Student: What are we starting from, and how does the binder sit?

Tutor: The target is a DUF4625 domain-containing protein from Bacteroidota, possibly just one domain of it: MQKIYLCLILASTLLSCSADDEKVSEVSILVANESLYDFKNVIVNSASGTKDFENIDSQDSSPYQVFESAYRYAFIELQIDGKTYTMQPIDYVGETPLEDGFYTYIINANDSQDQYGKLSLTLRND

The starting binder is a nanobody: DVQLQESGGGLVQAGGSLRLSCAASGSVSSFYSLGWWRQAPGKEREFVARIIFSEIIRLADSVKGRFTISIDSAENTLALQMNRLKPEDTAVYYCFAQDWPEYWGQGTQVTVSS

In silico complex, binder last:
Amino acid sequence: MQKIYLCLILASTLLSCSADDEKVSEVSILVANESLYDFKNVIVNSASGTKDFENIDSQDSSPYQVFESAYRYAFIELQIDGKTYTMQPIDYVGETPLEDGFYTYIINANDSQDQYGKLSLTLRND
Amino acid sequence: DVQLQESGGGLVQAGGSLRLSCAASGSVSSFYSLGWWRQAPGKEREFVARIIFSEIIRLADSVKGRFTISIDSAENTLALQMNRLKPEDTAVYYCFAQDWPEYWGQGTQVTVSS
Repeated sequence: MQKIYLCLILASTLLSCSADDEKVSEVSILVANESLYDFKNVIVNSASGTKDFENIDSQDSSPYQVFESAYRYAFIELQIDGKTYTMQPIDYVGETPLEDGFYTYIINANDSQDQYGKLSLTLRND
Repeated sequence: DVQLQESGGGLVQAGGSLRLSCAASGSVSSFYSLGWWRQAPGKEREFVARIIFSEIIRLADSVKGRFTISIDSAENTLALQMNRLKPEDTAVYYCFAQDWPEYWGQGTQVTVSS
């Protein structure tokens, strides 16, 4: 936001101006569908925010979207053939947030019809 | 234990509007998903609208452009604004909330006369 006027002029002040400089976390995440199924209405919630990744055909990937913070796993909801499947973390206790950077949530799906057992997720650093 | 109570149903002429409300015994913002389903006589219950993490809105194609779903944080209610009502919108409308498991209200009748 108003970052420029703070830093360029003041070698002696070195630092902060009145704007609340905060580190804008840039954990960029895309979803890769490595399953044999087309995913519809893909939602990812990282506890810091929710992103709509829309539809992702089998073997395709979404564009990156930016989260303020994210973990090696997340809340995922999607539909396959009109049926809703989820991955629901209990919590993030004991987890360290991902460092800023680019990551992929690789989602696969087995043949189960269980709402909570069909999806699997693997994190990839990009 | 979550209790949901719908209100605002009634009789309206085609082209009219109604606003449904759903009150919850807990905070509506604590559910990951809130929404509305409806059931017409002799039909299966069908999806109408949902709001996910208070951010993402999904609407059935049959109501897109006519219905709006929202959360009123001050009143702690979920609302469904129904405009340009048609006779085929006649149904019992059910509020639901999802946080594991799903919770359902008892329903409110909406009747749209031609």

Numbering runs sequentially along each chain, not by an antibody scheme. All structures and binding effects here are computed, not measured.

The binder lies across the target's strands, mostly using CDR2. Its I52, F53, E55 and I56 cover target I43, N45, T50, D52 and F75, while its R50 and R58 form salt bridges with target E77 and D52, respectively. In CDR1, Y32 meets target F75 and E77, and in CDR3, W100 rests against target Q88 and Y116. Each mutant is compared with the parent, the best design so far.

Student: Would F53Q with E55N likely compromise the binder's hold?

Tutor: Yes, severely: no reliable pose is predicted. Binder F53 lies against target N45, T50 and F75, and E55 hydrogen-bonds to target T50. Losing the ring or shortening the polar side chain could each be responsible.

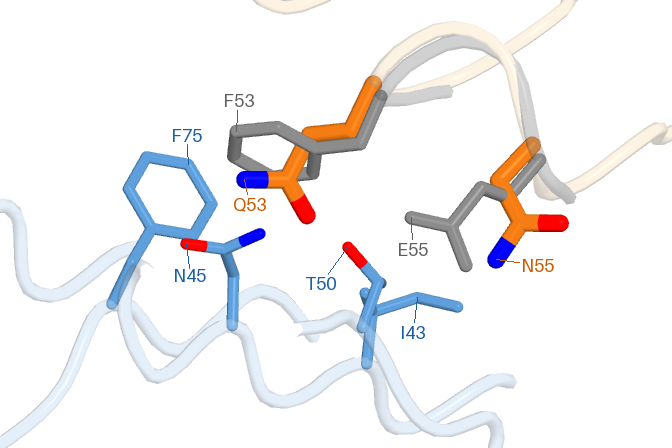
F53Q and E55N overlaid on the parent's pose near target I43, N45, T50 and F75, with old side chains gray, new ones orange and target residues blue. The close-ups each come from a single predicted structure, whose polar contacts are dashed; the description keeps to bonds found in a majority of the models.

Student: Rate R58K: helps, hurts, or neutral?

Tutor: It is predicted to help, and this mutant becomes the parent. Lysine keeps the salt bridge to target D52, gives up contact with target I43 and adds a hydrogen bond to target N41. Its compact charged tip may fit between those two polar partners better than arginine's broad one.

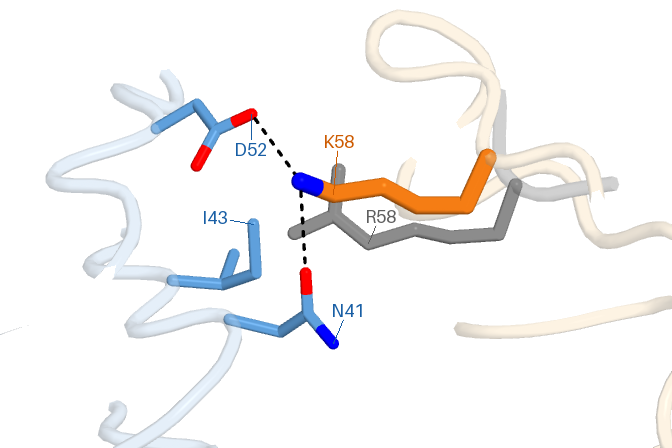
R58K beside target N41, I43 and D52.

Student: Does E102G make a better or a worse binder?

Tutor: A worse one, by prediction. Neither residue at this CDR3 position touches the target consistently, so the contacts don't explain it.

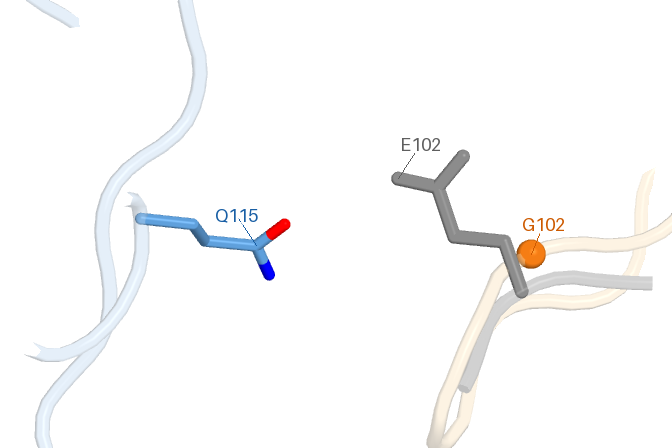
E102G near target Q115.

Student: Would E102L weaken the hold?

Tutor: Yes, it likely would. Leucine finds no lasting contact either, although the backbone of binder W100 gains a hydrogen bond to target Y116. Since both replacements fall short, glutamate may help indirectly, perhaps by shaping the loop.

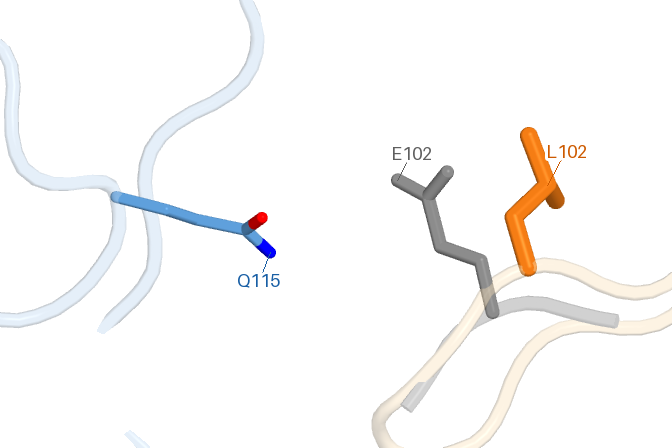
E102L near target Q115.

Student: How would you rate W100Y?

Tutor: Neutral, in the prediction, so the parent stays. Tryptophan rests on target T86, Q88 and Y116, whereas the smaller tyrosine only grazes the last two. That extra packing seems to add little here.

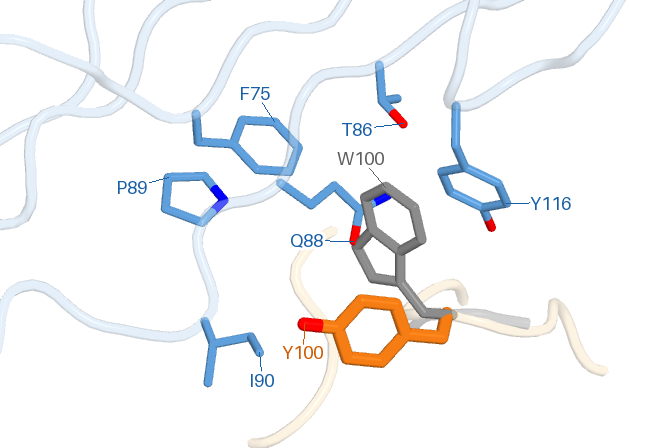
W100Y with target residues including T86, Q88 and Y116.

Student: Is the binder better or worse with D99G and P101D?

Tutor: Predicted to be better, and both are carried forward. Neither original residue has a lasting target contact. Now the pose moves, G99 hydrogen-bonds through its backbone to target Q88, and D101 brushes target Y116. Binder Y32 also reaches target Q88, and the W100 backbone bonds to target Y116. Adding glycine and removing proline may let CDR3 settle closer, though neither can be credited alone.

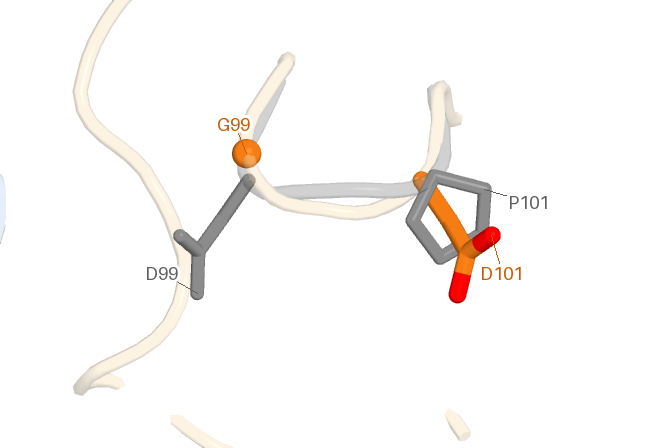
D99G and P101D, with the old binder overlaid on the new pose and no target residue close enough to draw.

Student: Would L34F with F53V compromise the hold?

Tutor: Very likely, and badly: the prediction yields no dependable pose. Binder L34 touches target I9, where phenylalanine could crowd it, and valine probably cannot span the patch of target N45, T50 and F75 that F53 covers.

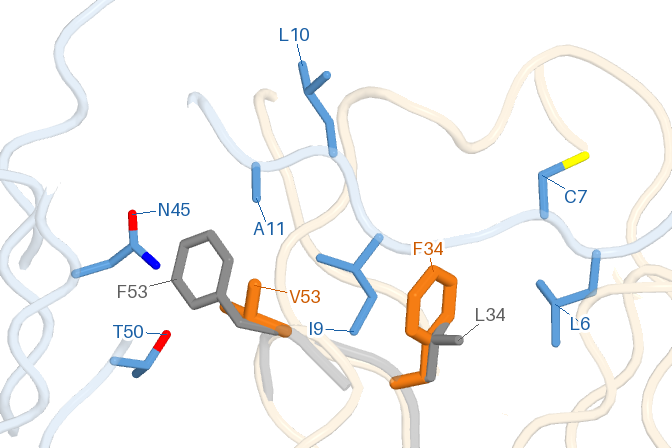
L34F and F53V overlaid on the parent's pose, with target residues including I9, N45 and T50.

Student: Does F53I alone help or hurt?

Tutor: It is predicted to hurt greatly, again leaving no convincing pose. Isoleucine is still hydrophobic, so the patch at target N45, T50 and F75 seems to need a broad, flat ring. That also fits the mutants carrying glutamine and valine there.

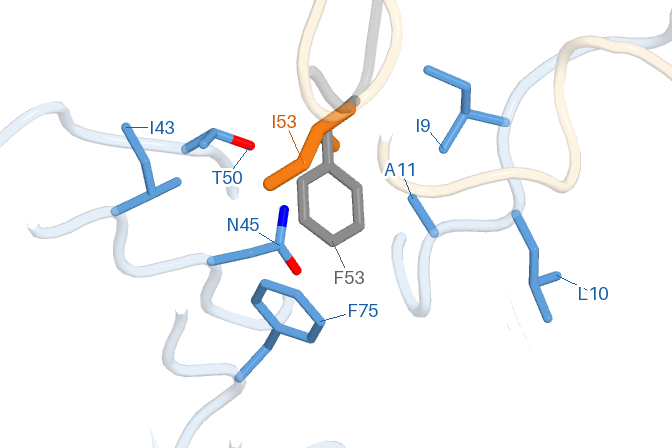
F53I overlaid on the parent's pose, with target residues including N45, T50 and F75.

Student: Better or worse with S30N and Y32S?

Tutor: Far worse in the prediction, with no settled pose. Binder S30 has no regular partner, but Y32 lies against target F75, E77 and Q88 and hydrogen-bonds to E77. Serine keeps a hydroxyl without the ring or the reach, making it the likelier cause.

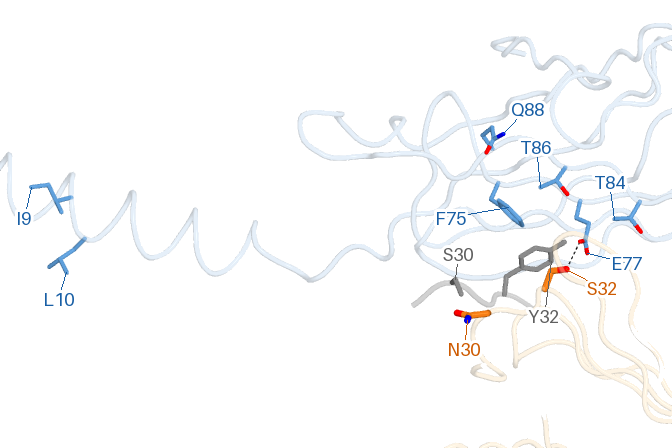
S30N and Y32S, with target residues including F75, E77 and Q88.

Student: Would K58G loosen the hold?

Tutor: Yes, probably drastically, as no reliable pose emerges. Glycine can supply neither the salt bridge to target D52 nor the hydrogen bond to target N41. Lysine and arginine both support a pose, suggesting that a long, positive side chain matters here.

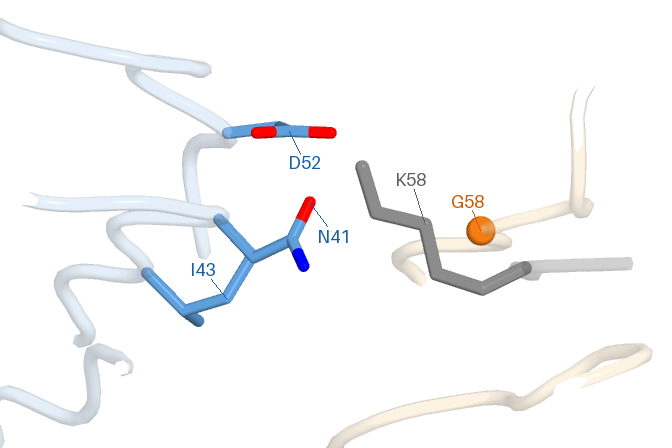
K58G beside target N41, I43 and D52.

Student: Rate S29L with S54T.

Tutor: Predicted neutral, so neither is kept. Binder position 29 stays off the target, and position 54 loses a faint touch on target L8 and I9. The pose adjusts, but both sites appear peripheral.

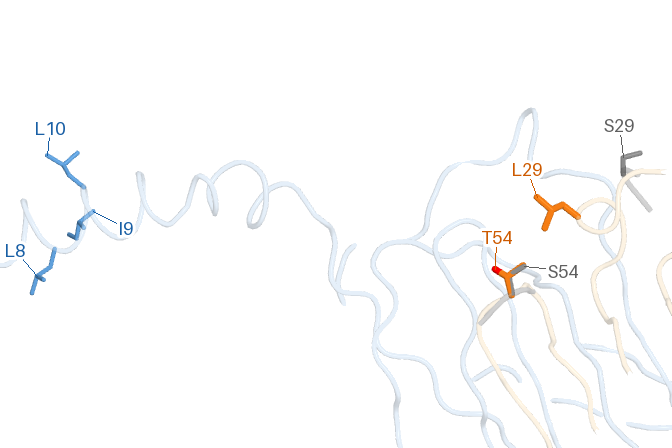
S29L and S54T near target L8, I9 and L10.

Student: Do G26N and Y32N give a better or a worse binder?

Tutor: A much worse one, computationally, without a trustworthy pose. Binder G26 makes no lasting contact, though it could influence loop shape. Asparagine at 32 can hydrogen-bond, but is probably too short to replace tyrosine against target F75 and E77.

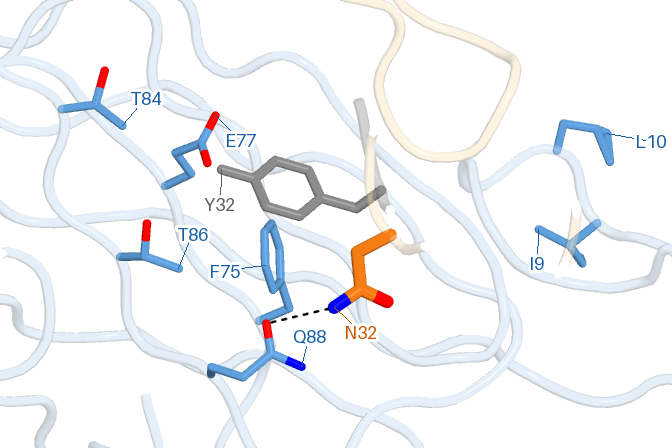
Y32N, with target residues including F75, E77 and Q88.

Student: Would Y32I with G99T compromise the hold?

Tutor: Yes, a large loss is expected, with no clear pose. Isoleucine cannot make tyrosine's hydrogen bond to target E77, and threonine may disfavor the backbone shape that lets G99 bond to target Q88. Either could suffice.

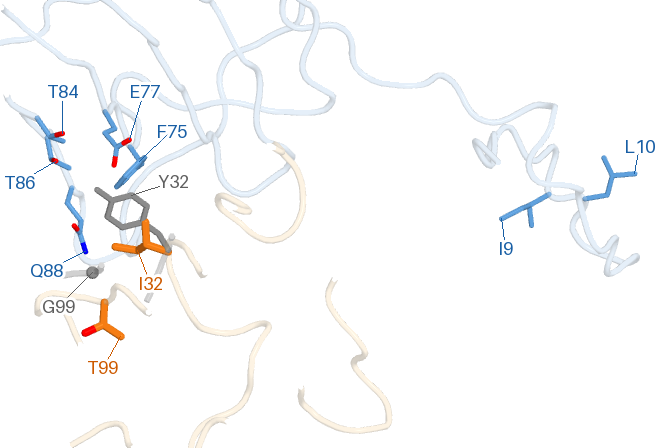
Y32I and G99T, with target residues including F75, E77 and Q88.

Student: Helps, hurts, or neutral for L34I with I52M?

Tutor: The pair is predicted to hurt badly. Binder position 34 loses target I9, while methionine at 52 extends beyond target I43 to F75 and E77. The pose moves, binder Y32 loses its packing and hydrogen bond with target E77, and binder I56 leaves target D52. Methionine may be intruding on the tyrosine's space, so its extra contacts need not be a benefit.

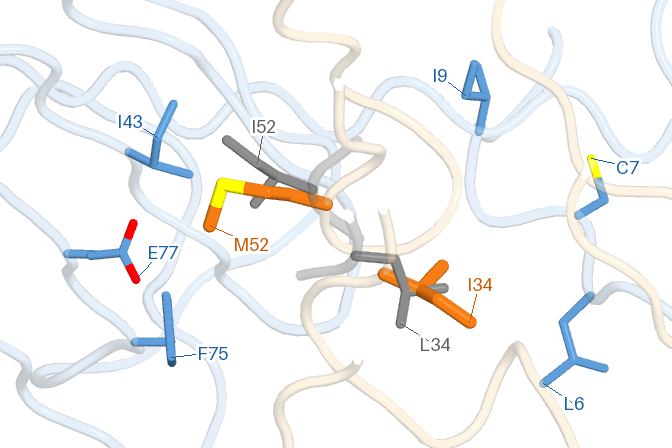
L34I and I52M, with target residues including I9, I43, F75 and E77.

Student: Do F31Y and R50K make the binder better or worse?

Tutor: Far worse, according to the prediction. Binder position 31 loses only a slight touch on target I9, and K50 keeps the salt bridge to target E77. The pose changes, but these contacts don't account for so large a drop.

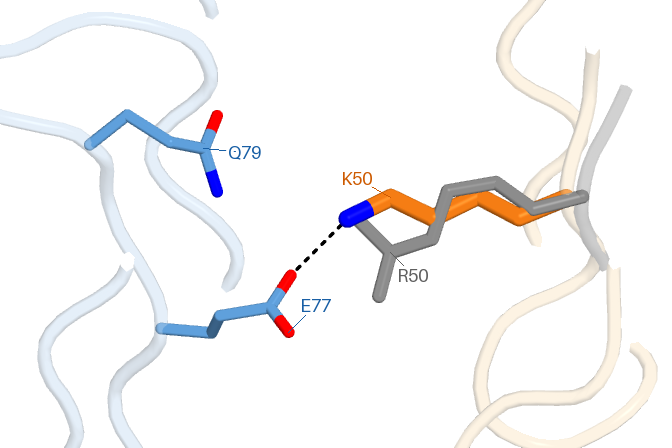
R50K beside target E77 and Q79.

Student: Would V28E with S33L weaken the hold?

Tutor: Likely yes, and sharply, since no dependable pose is found. Binder V28 only skims target I4, and S33 has no steady partner. A bulky leucine next to binder Y32 might distort CDR1, but the contacts leave the cause open.

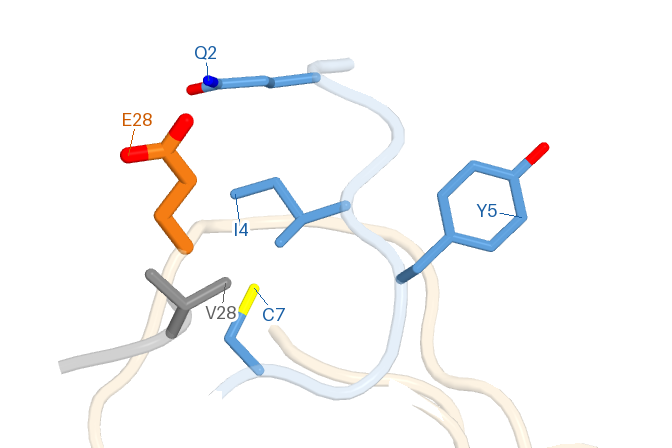
V28E overlaid on the parent's pose near target Q2, I4, Y5 and C7.

Student: Rate K58R with Q98R.

Tutor: They are predicted to hurt. Binder Q98 only brushes target E77, T84 and Q115, whereas R98 rests on T84 and hydrogen-bonds to Q115. The pose shifts, bringing binder I56 onto target I43. R58 keeps the salt bridge to target D52 but loses the bond to target N41. Given the earlier comparison at 58, that reversal may outweigh any gain at 98.

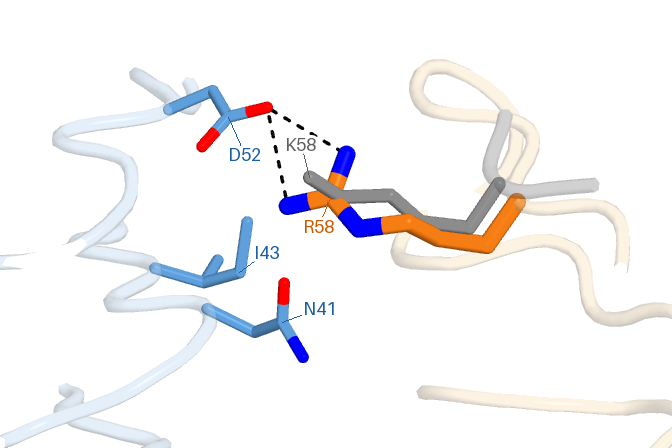
K58R beside target N41, I43 and D52.

Student: Better or worse with V28T and Q98K?

Tutor: Better, by prediction, and both are kept. K98 turns glutamine's glancing contacts into a hydrogen bond with target Q115, while T28 gives up valine's faint touch on target I4. The pose moves and binder Y32 leaves target Q88. Lysine's longer reach plausibly explains the gain, though it is not isolated.

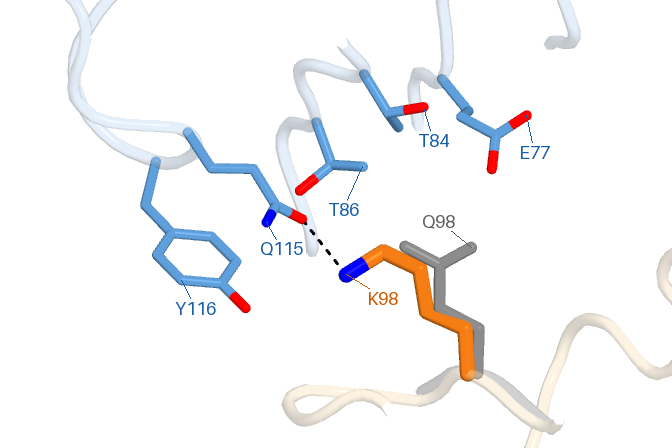
Q98K, with target residues including E77, T84 and Q115.

Student: Would I52T compromise the hold?

Tutor: Yes, heavily: no stable placement is predicted. Binder I52 sits against target I43, a hydrophobic pairing that the smaller, more polar threonine probably cannot maintain.

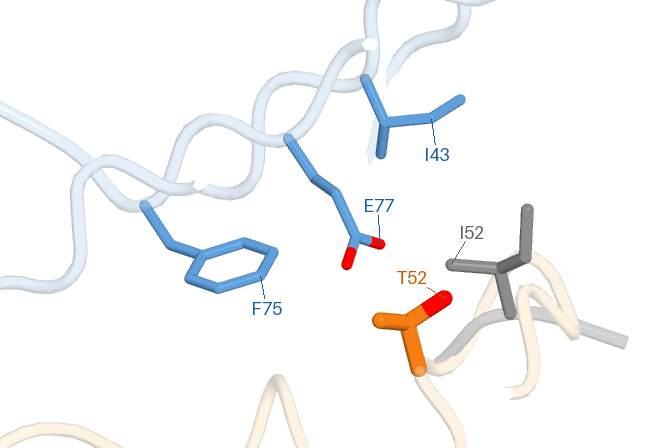
I52T near target I43, F75 and E77.

Student: Which design comes out best, then?

Tutor: The one carrying V28T, R58K, Q98K, D99G and P101D, which is predicted to bind far better than the start, with a confidently modelled interface: DVQLQESGGGLVQAGGSLRLSCAASGSTSSFYSLGWWRQAPGKEREFVARIIFSEIIKLADSVKGRFTISIDSAENTLALQMNRLKPEDTAVYYCFAKGWDEYWGQGTQVTVSS

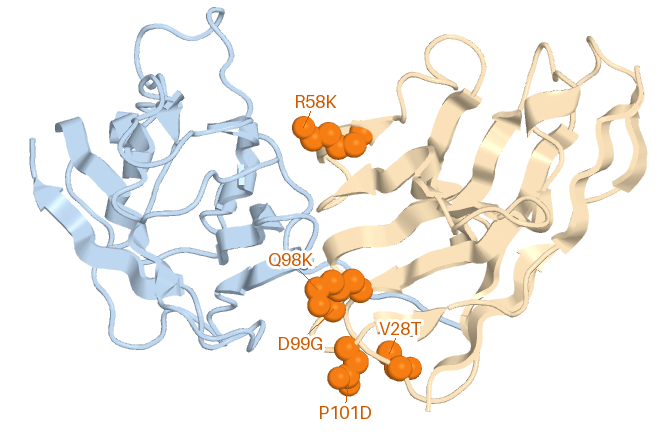
The final complex, with the target pale blue, the binder pale orange and side chains that differ from the start as orange spheres.

Student: So what does this target want from a binder?

Tutor: The predictions favor a binder with phenylalanine at 53 over target N45, T50 and F75, isoleucine at 52 against target I43, and lysine at 58 joining target N41 and D52. They also favor keeping Y32 and R50 facing target E77, and E55 bonded to target T50, although those binder residues changed only in pairs.

In CDR3, the favored design has K98 reaching target Q115 and a G99–W100 backbone that bonds to target Q88 and Y116. Tyrosine looked comparable at 100 before that loop changed.

The predictions argue against losing the rings at binder positions 32 and 53, stripping the side chain at 58, making 52 smaller and polar or possibly longer, and replacing E102 with glycine or leucine, even though it has no steady contact with the target.